# A nanobody against a helical face of bacterial acylphosphatase

The nanobody covered one helix of a bacterial acylphosphatase, the stretch just after it and part of a neighboring strand. This surface mixed charged and polar side chains with exposed hydrophobic ones. All structures and binding outcomes here were predicted by computation, and none came from an assay.

Target sequence: MKQQIHVWYAGRVQGVGFRMTAEEAAHRTAVVGWVKNLRDGRVELVAEGEKQQLIELVDSIRYGPMRNFIQHIHVEWNPATNAFTKFGIRYF

Starting nanobody: QLQLVESGGGLVQAGGSLRLSCTASGSAINMGWFRQGPGKEREFVAYIFASTGAIYYADSVKGRFTISRDNAKNTLYLQMNSLKSEDTAVYYCAAKVLDGGLPFVWGKGTRVTVSS

Predicted structure:
Amino acid sequence: MKQQIHVWYAGRVQGVGFRMTAEEAAHRTAVVGWVKNLRDGRVELVAEGEKQQLIELVDSIRYGPMRNFIQHIHVEWNPATNAFTKFGIRYF
Amino acid sequence: QLQLVESGGGLVQAGGSLRLSCTASGSAINMGWFRQGPGKEREFVAYIFASTGAIYYADSVKGRFTISRDNAKNTLYLQMNSLKSEDTAVYYCAAKVLDGGLPFVWGKGTRVTVSS
């Protein structure tokens, strides 16, 4: 059964290629949703997929190429909305 | 209840090698090694992803340490070569289970001491 994960990343996460790296991780784990920069300097990510895919997405970002830029991660689990068909970078 | 038991720690001279093992009592999706040095916080060492097989290393150990997993024995390994005094720590096995979400299940640790 599909679920949603809602994640906020704090640290030096803007201007370093973070969103593109997250998009690549999302494609590899076959999840759908979006990632965007927030005005307060954080990065916000929403992903939907199977629970194992979502866990692997989060770990891919946390321990992958951008790991040293992340200072804090906040995560919420929600029911899937089933509103997404792809994973992309959102600007608004 | 997943249980993780580390072994293989000990005293070794700088430049030497050790191989750590971690045996899991059940299925895990991702597994890795963390360590905690004297007066320091627990830090990431190496990690293996179940579905992709991808491996990540902390910068301080890359090229010297090798993580591997033997699924038939349900065992995770860490081969540590060219050890430095900075590698002195308690090494913890960590794993994720599908039921447990994002928190790690932790082993009790195995002590590695690197002397000059």

Numbering is sequential along each chain and follows no antibody scheme. Each variant was built on the current lead, the best design up to that point, and compared with it.

## CDR2 and its neighboring strand

The first replacement, Y56F, changed a binder tyrosine that lay against target Y63 and G64. It was computed to be favorable and became the current lead. F56 kept both contacts, while binder D59 lost a hydrogen bond to target N68. These contacts did not explain the gain.

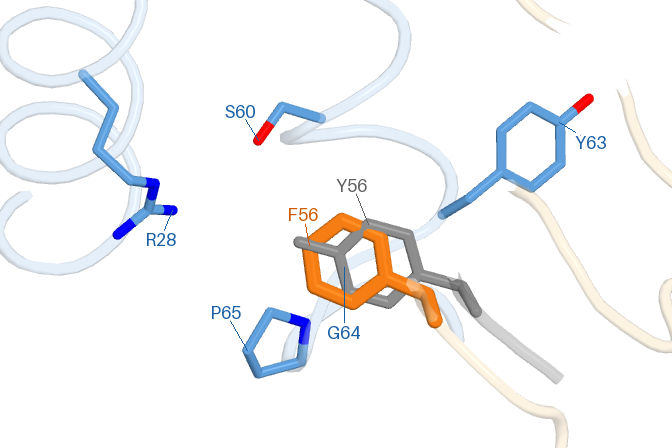
Y56F, with the old side chain in gray, the new one in orange and target R28, S60, Y63 and G64 in blue. Dashes in these pictures mark polar contacts in a single prediction; only those that persist from model to model count as bonds in the text.

A50H/F56I altered that phenylalanine along with A50, which only grazed target Q52 and E56. The pair was computed to be strongly unfavorable, and no reliable binding pose emerged. Isoleucine may have fitted poorly where a flat ring had been, or histidine may have crowded the helix.

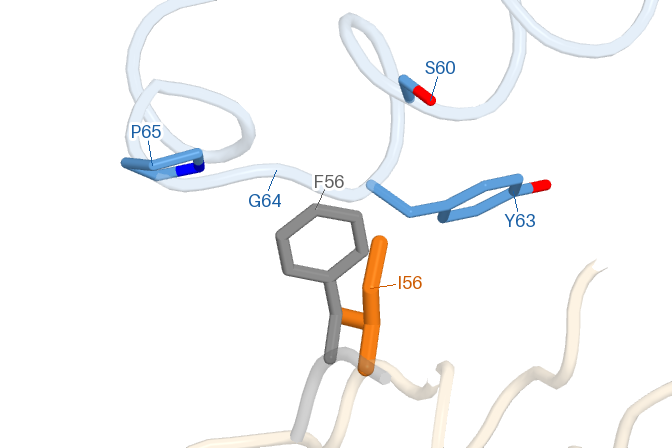
F56I beside target S60, Y63, G64 and P65.

T52H replaced a threonine in marginal contact with target R28 and E56. The computed effect was favorable, so H52 joined F56 in the current lead. The histidine only brushed target T29, E56 and S60, leaving the reason unclear.

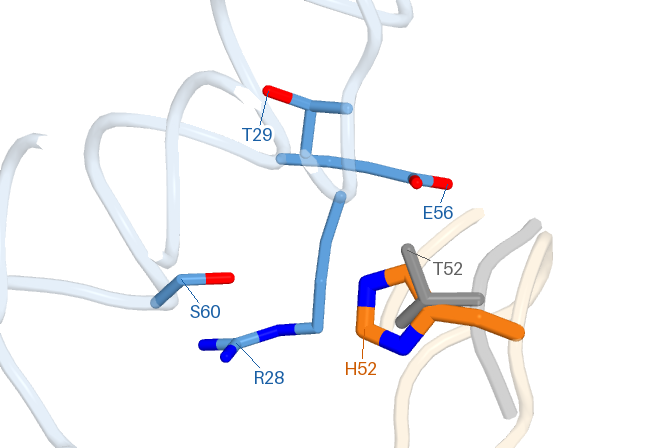
T52H near target R28, T29, E56 and S60.

F49R/F56L removed two rings: F49 rested on target E56, D59 and S60, and F56 on target S60, Y63 and G64. This variant was computed to be highly unfavorable and could not be placed with confidence. Although arginine might have complemented the acidic residues, burying its charge or losing ring packing could have cost more.

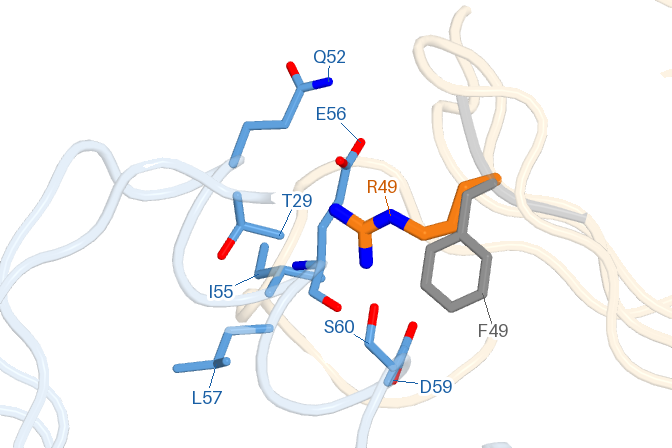
F49R, overlaid on the earlier design's pose, with target E56, D59 and S60.

F56Y returned the hydroxyl to the ring lying over target S60, Y63 and G64. It was computed to be about neutral, and F56 stayed. Tyrosine kept the packing and added a hydrogen bond to target R28. The earlier advantage of phenylalanine therefore seemed to depend on its surroundings.

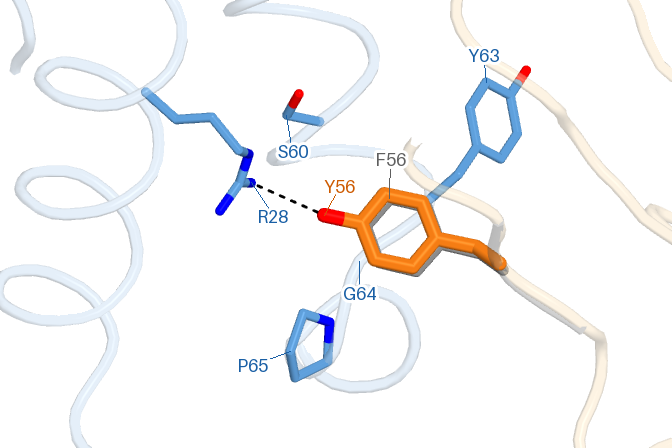
F56Y with target R28, S60, Y63 and G64.

## The loops around the start of the helix

F49Y/L102K changed the ring over target E56, D59 and S60, and a CDR3 leucine nestled among target I55, V58, V75 and W77. The result was computed to be very unfavorable, with no dependable pose. A charged lysine in that hydrophobic patch was a plausible cause, though the added hydroxyl at binder position 49 could not be excluded.

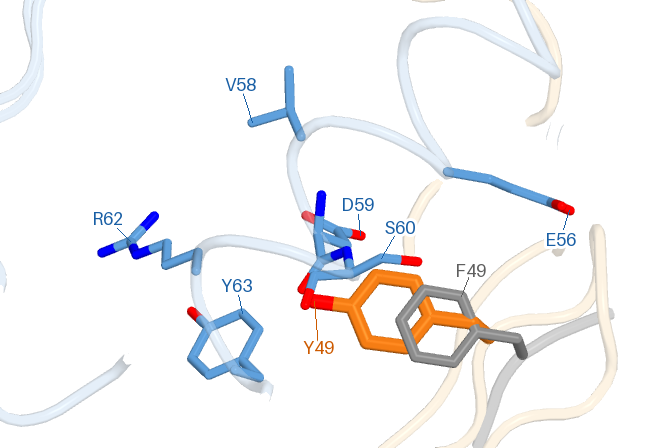
F49Y, superimposed on the earlier design's pose, near target E56, D59, S60 and Y63.

In I29L/S51L, the original isoleucine touched target Q52 and I55, and the serine hydrogen-bonded to target E56 through both backbone and side chain. Together the replacements were computed to be unfavorable. L29 reached only target Q52, while L51 kept the backbone bond and lay against target Q52, Q53 and E56. Binder A50 gained a backbone bond to target E56 and binder K96 met target I55, but F56 left target S60. These mixed changes singled out neither replacement.

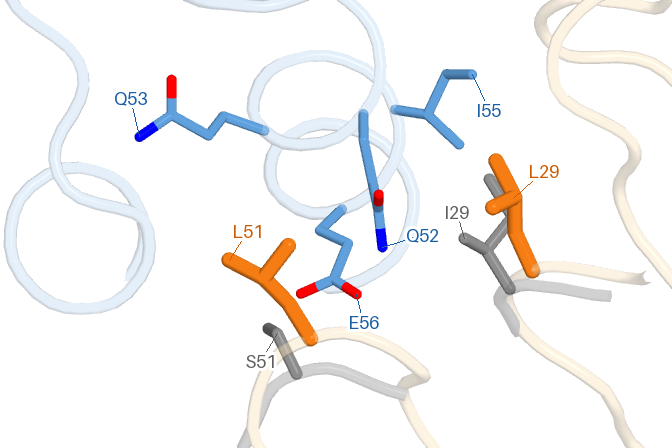
S51L and I29L with target Q52, Q53, I55 and E56.

I29H/L98Q put polar side chains in place of I29, on target Q52 and I55, and L98, which leaned on target K51 and Q52 and made a backbone hydrogen bond to K51. The variant was computed to be markedly unfavorable. Its pose was uncertain, perhaps because both loops had lost nonpolar packing at the same end of the helix.

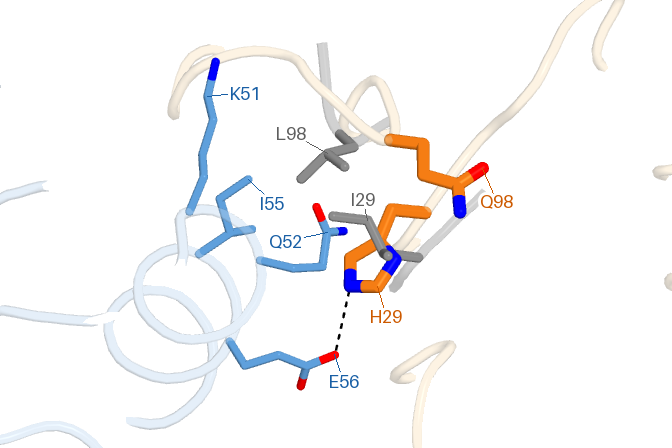
L98Q and I29H beside target K51, Q52, I55 and E56.

F49L/S51L replaced the ring on target E56, D59 and S60 and the serine bonded to target E56. This pair was computed to be strongly favorable and was carried into the current lead. L49 touched only target S60, L51 rested on target Q53 and E56, and both A50 and L51 made backbone hydrogen bonds to E56. A smaller residue at position 49 may have let the loop settle against the helix, but neither replacement was tested alone.

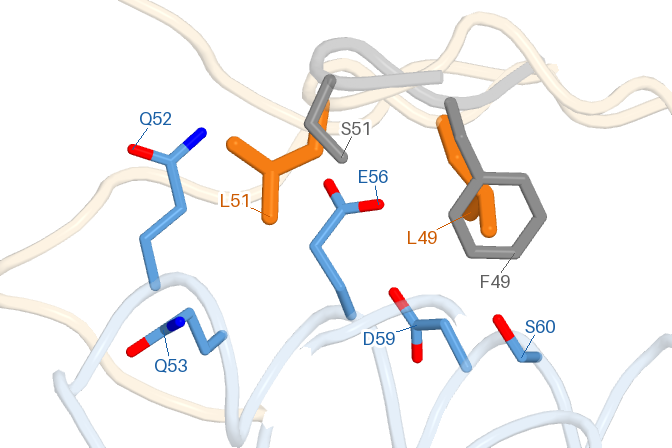
F49L and S51L with target Q53, E56, D59 and S60.

A50R lengthened a residue whose contact was a backbone hydrogen bond to target E56. The computed outcome was essentially unchanged, and alanine was retained. Arginine made the same bond and no salt bridge, suggesting that its side chain added little.

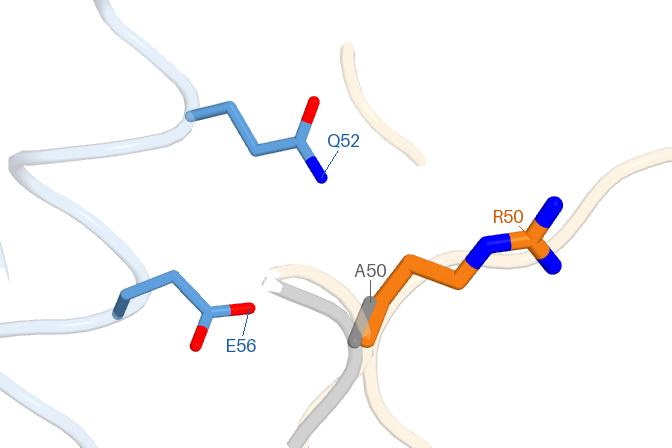
A50R next to target Q52 and E56.

I29L, now alone, changed the isoleucine resting on target I55. It was computed to be neutral and was not kept. Leucine touched target Q52 instead, and target E56 gained contact with binder L49 while losing its bond to A50. In this background, either aliphatic side chain appeared acceptable.

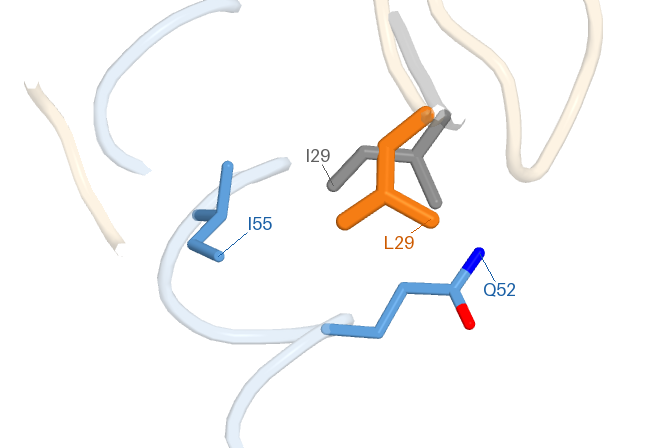
I29L beside target Q52 and I55.

## The surface around target D59 and Y63

F56M/G101K replaced the ring spanning target S60, Y63 and G64 and a glycine that scarcely reached target K51 and I55. The combination was computed to be unfavorable. M56 touched only target Y63, K101 lay against target W77, and binder L98 lost its backbone bond to target K51. Either reduced packing at position 56 or a disturbed CDR3 could have been responsible.

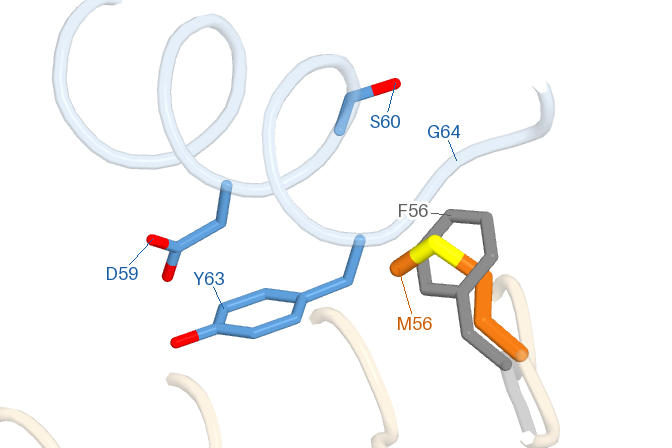
F56M with target D59, S60, Y63 and G64.

F56Y was tried again on the current lead, where the ring still covered target S60, Y63 and G64. It was computed to make little difference, so phenylalanine remained. Tyrosine preserved those contacts, and binder L49 also reached target E56. The shared aromatic ring seemed to matter more than the hydroxyl.

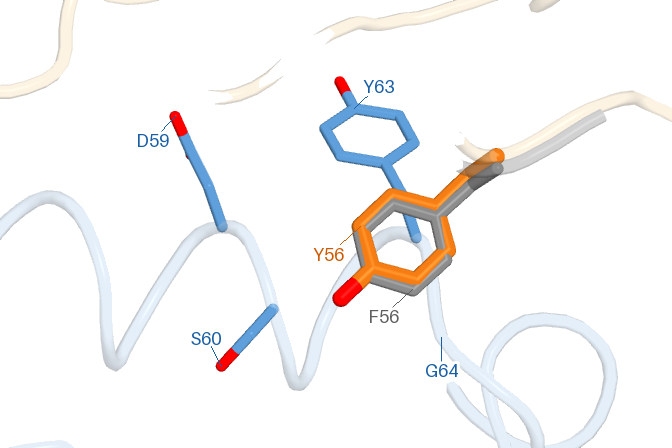
F56Y against target D59, S60, Y63 and G64.

N30P/F56L changed an asparagine hydrogen-bonded to target D59, along with the ring on target S60, Y63 and G64. The computed effect was severely unfavorable. The pose shifted, P30 made no lasting contact, and L56 kept only target Y63 and G64. Binder I29 and K96 lost their packing against target I55 and D59, respectively, and L98 lost its bond to target K51. Proline cannot donate a hydrogen bond and may have reshaped CDR1, though its effect was not separated from the loss of the ring.

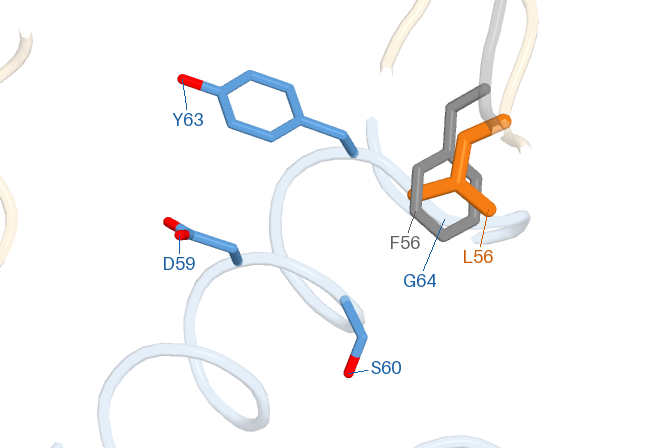
F56L near target D59, S60, Y63 and G64.

N30S/L51E shortened the same partner of target D59 and replaced the leucine on target Q53 and E56. This variant was computed to be strongly unfavorable. S30 hardly reached D59, and E51 hydrogen-bonded to target Q52 but sat close to the negatively charged E56. Binder L49 left target S60, and A50 lost its backbone bond. Charge repulsion and the missing bond to D59 were both plausible causes.

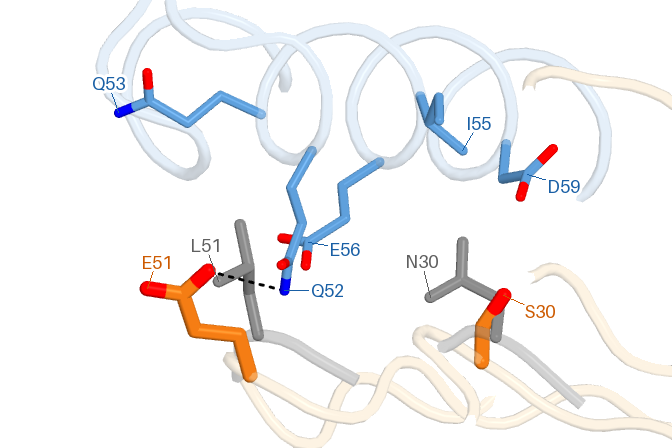
L51E and N30S with target Q52, Q53, E56 and D59.

F104L trimmed a binder ring that lay against target Y63. The change was computed to be roughly neutral and was not adopted. Leucine only skimmed Y63, a loss perhaps tolerated because other binder aromatics surrounded that tyrosine.

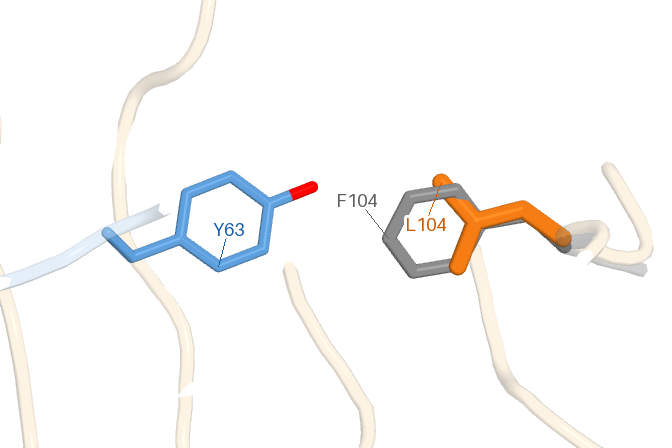
F104L beside target Y63.

A50G/K96T changed the alanine whose backbone bonded to target E56 and the lysine that lay against target D59 and formed a salt bridge with it. The pair was computed to be highly unfavorable. G50 made only slight contact with E56, and T96 kept the packing but offered a hydrogen bond in place of the salt bridge. Binder Y47 lost its hold on target D59, and L98 traded target Q52 for I55. New contacts from binder L49 and H52 to target E56 evidently did not compensate. A weakened network around D59 was a likely cause, although glycine may also have loosened CDR2.

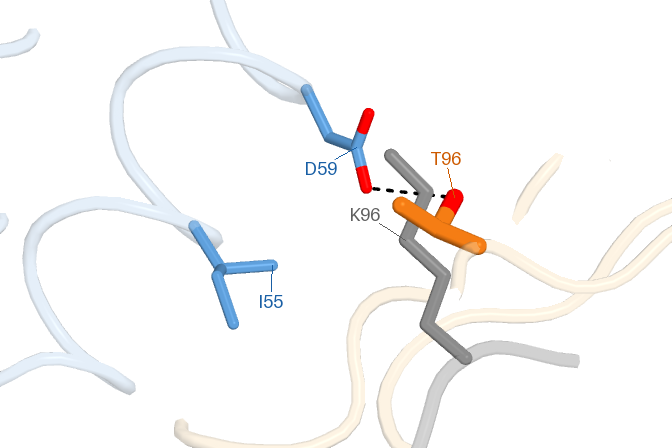
K96T with target I55 and D59.

## The interface as a whole

The best design carried F49L/S51L/T52H/Y56F. It was computed to be far more favorable than the start, with a confidently predicted interface in which H52 hydrogen-bonded to the backbone of target R28.

Final nanobody: QLQLVESGGGLVQAGGSLRLSCTASGSAINMGWFRQGPGKEREFVAYILALHGAIFYADSVKGRFTISRDNAKNTLYLQMNSLKSEDTAVYYCAAKVLDGGLPFVWGKGTRVTVSS

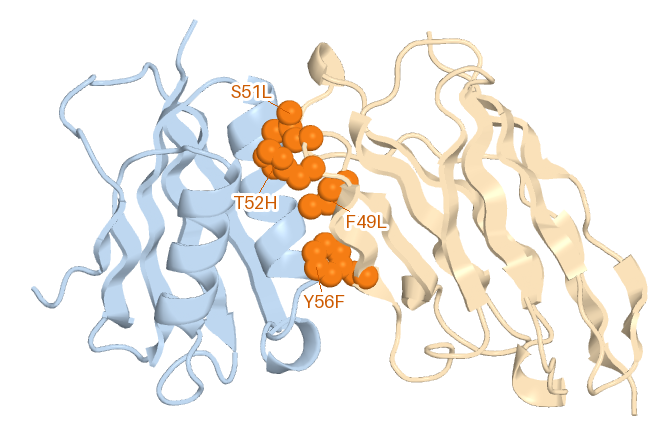
The final complex, with the target in pale blue, the binder in pale orange and side chains that differ from the start as orange spheres.

The predictions favored a binder that met target D59 with hydrogen-bond donors and a positive charge, supplied by N30, Y47 and K96. Around this polar center they favored nonpolar side chains: L102 in the patch formed by target I55, V58, V75 and W77, and L98 and an aliphatic residue 29 near the start of the helix. In CDR2 they preferred L49 and L51 together, with histidine at 52. Binder position 56 did best with an aromatic ring over target Y63 and G64, phenylalanine and tyrosine being comparable in the later designs. Arginine at binder position 50 and leucine at 104 were tolerated without gain.

The predictions argued against placing an acid beside target E56, putting a charge in the hydrophobic patch, making binder positions 29 and 98 polar, removing the ring at 56, or stripping target D59 of its partners. Each of these cautions rested on paired replacements, so the blame for any single one remained an inference.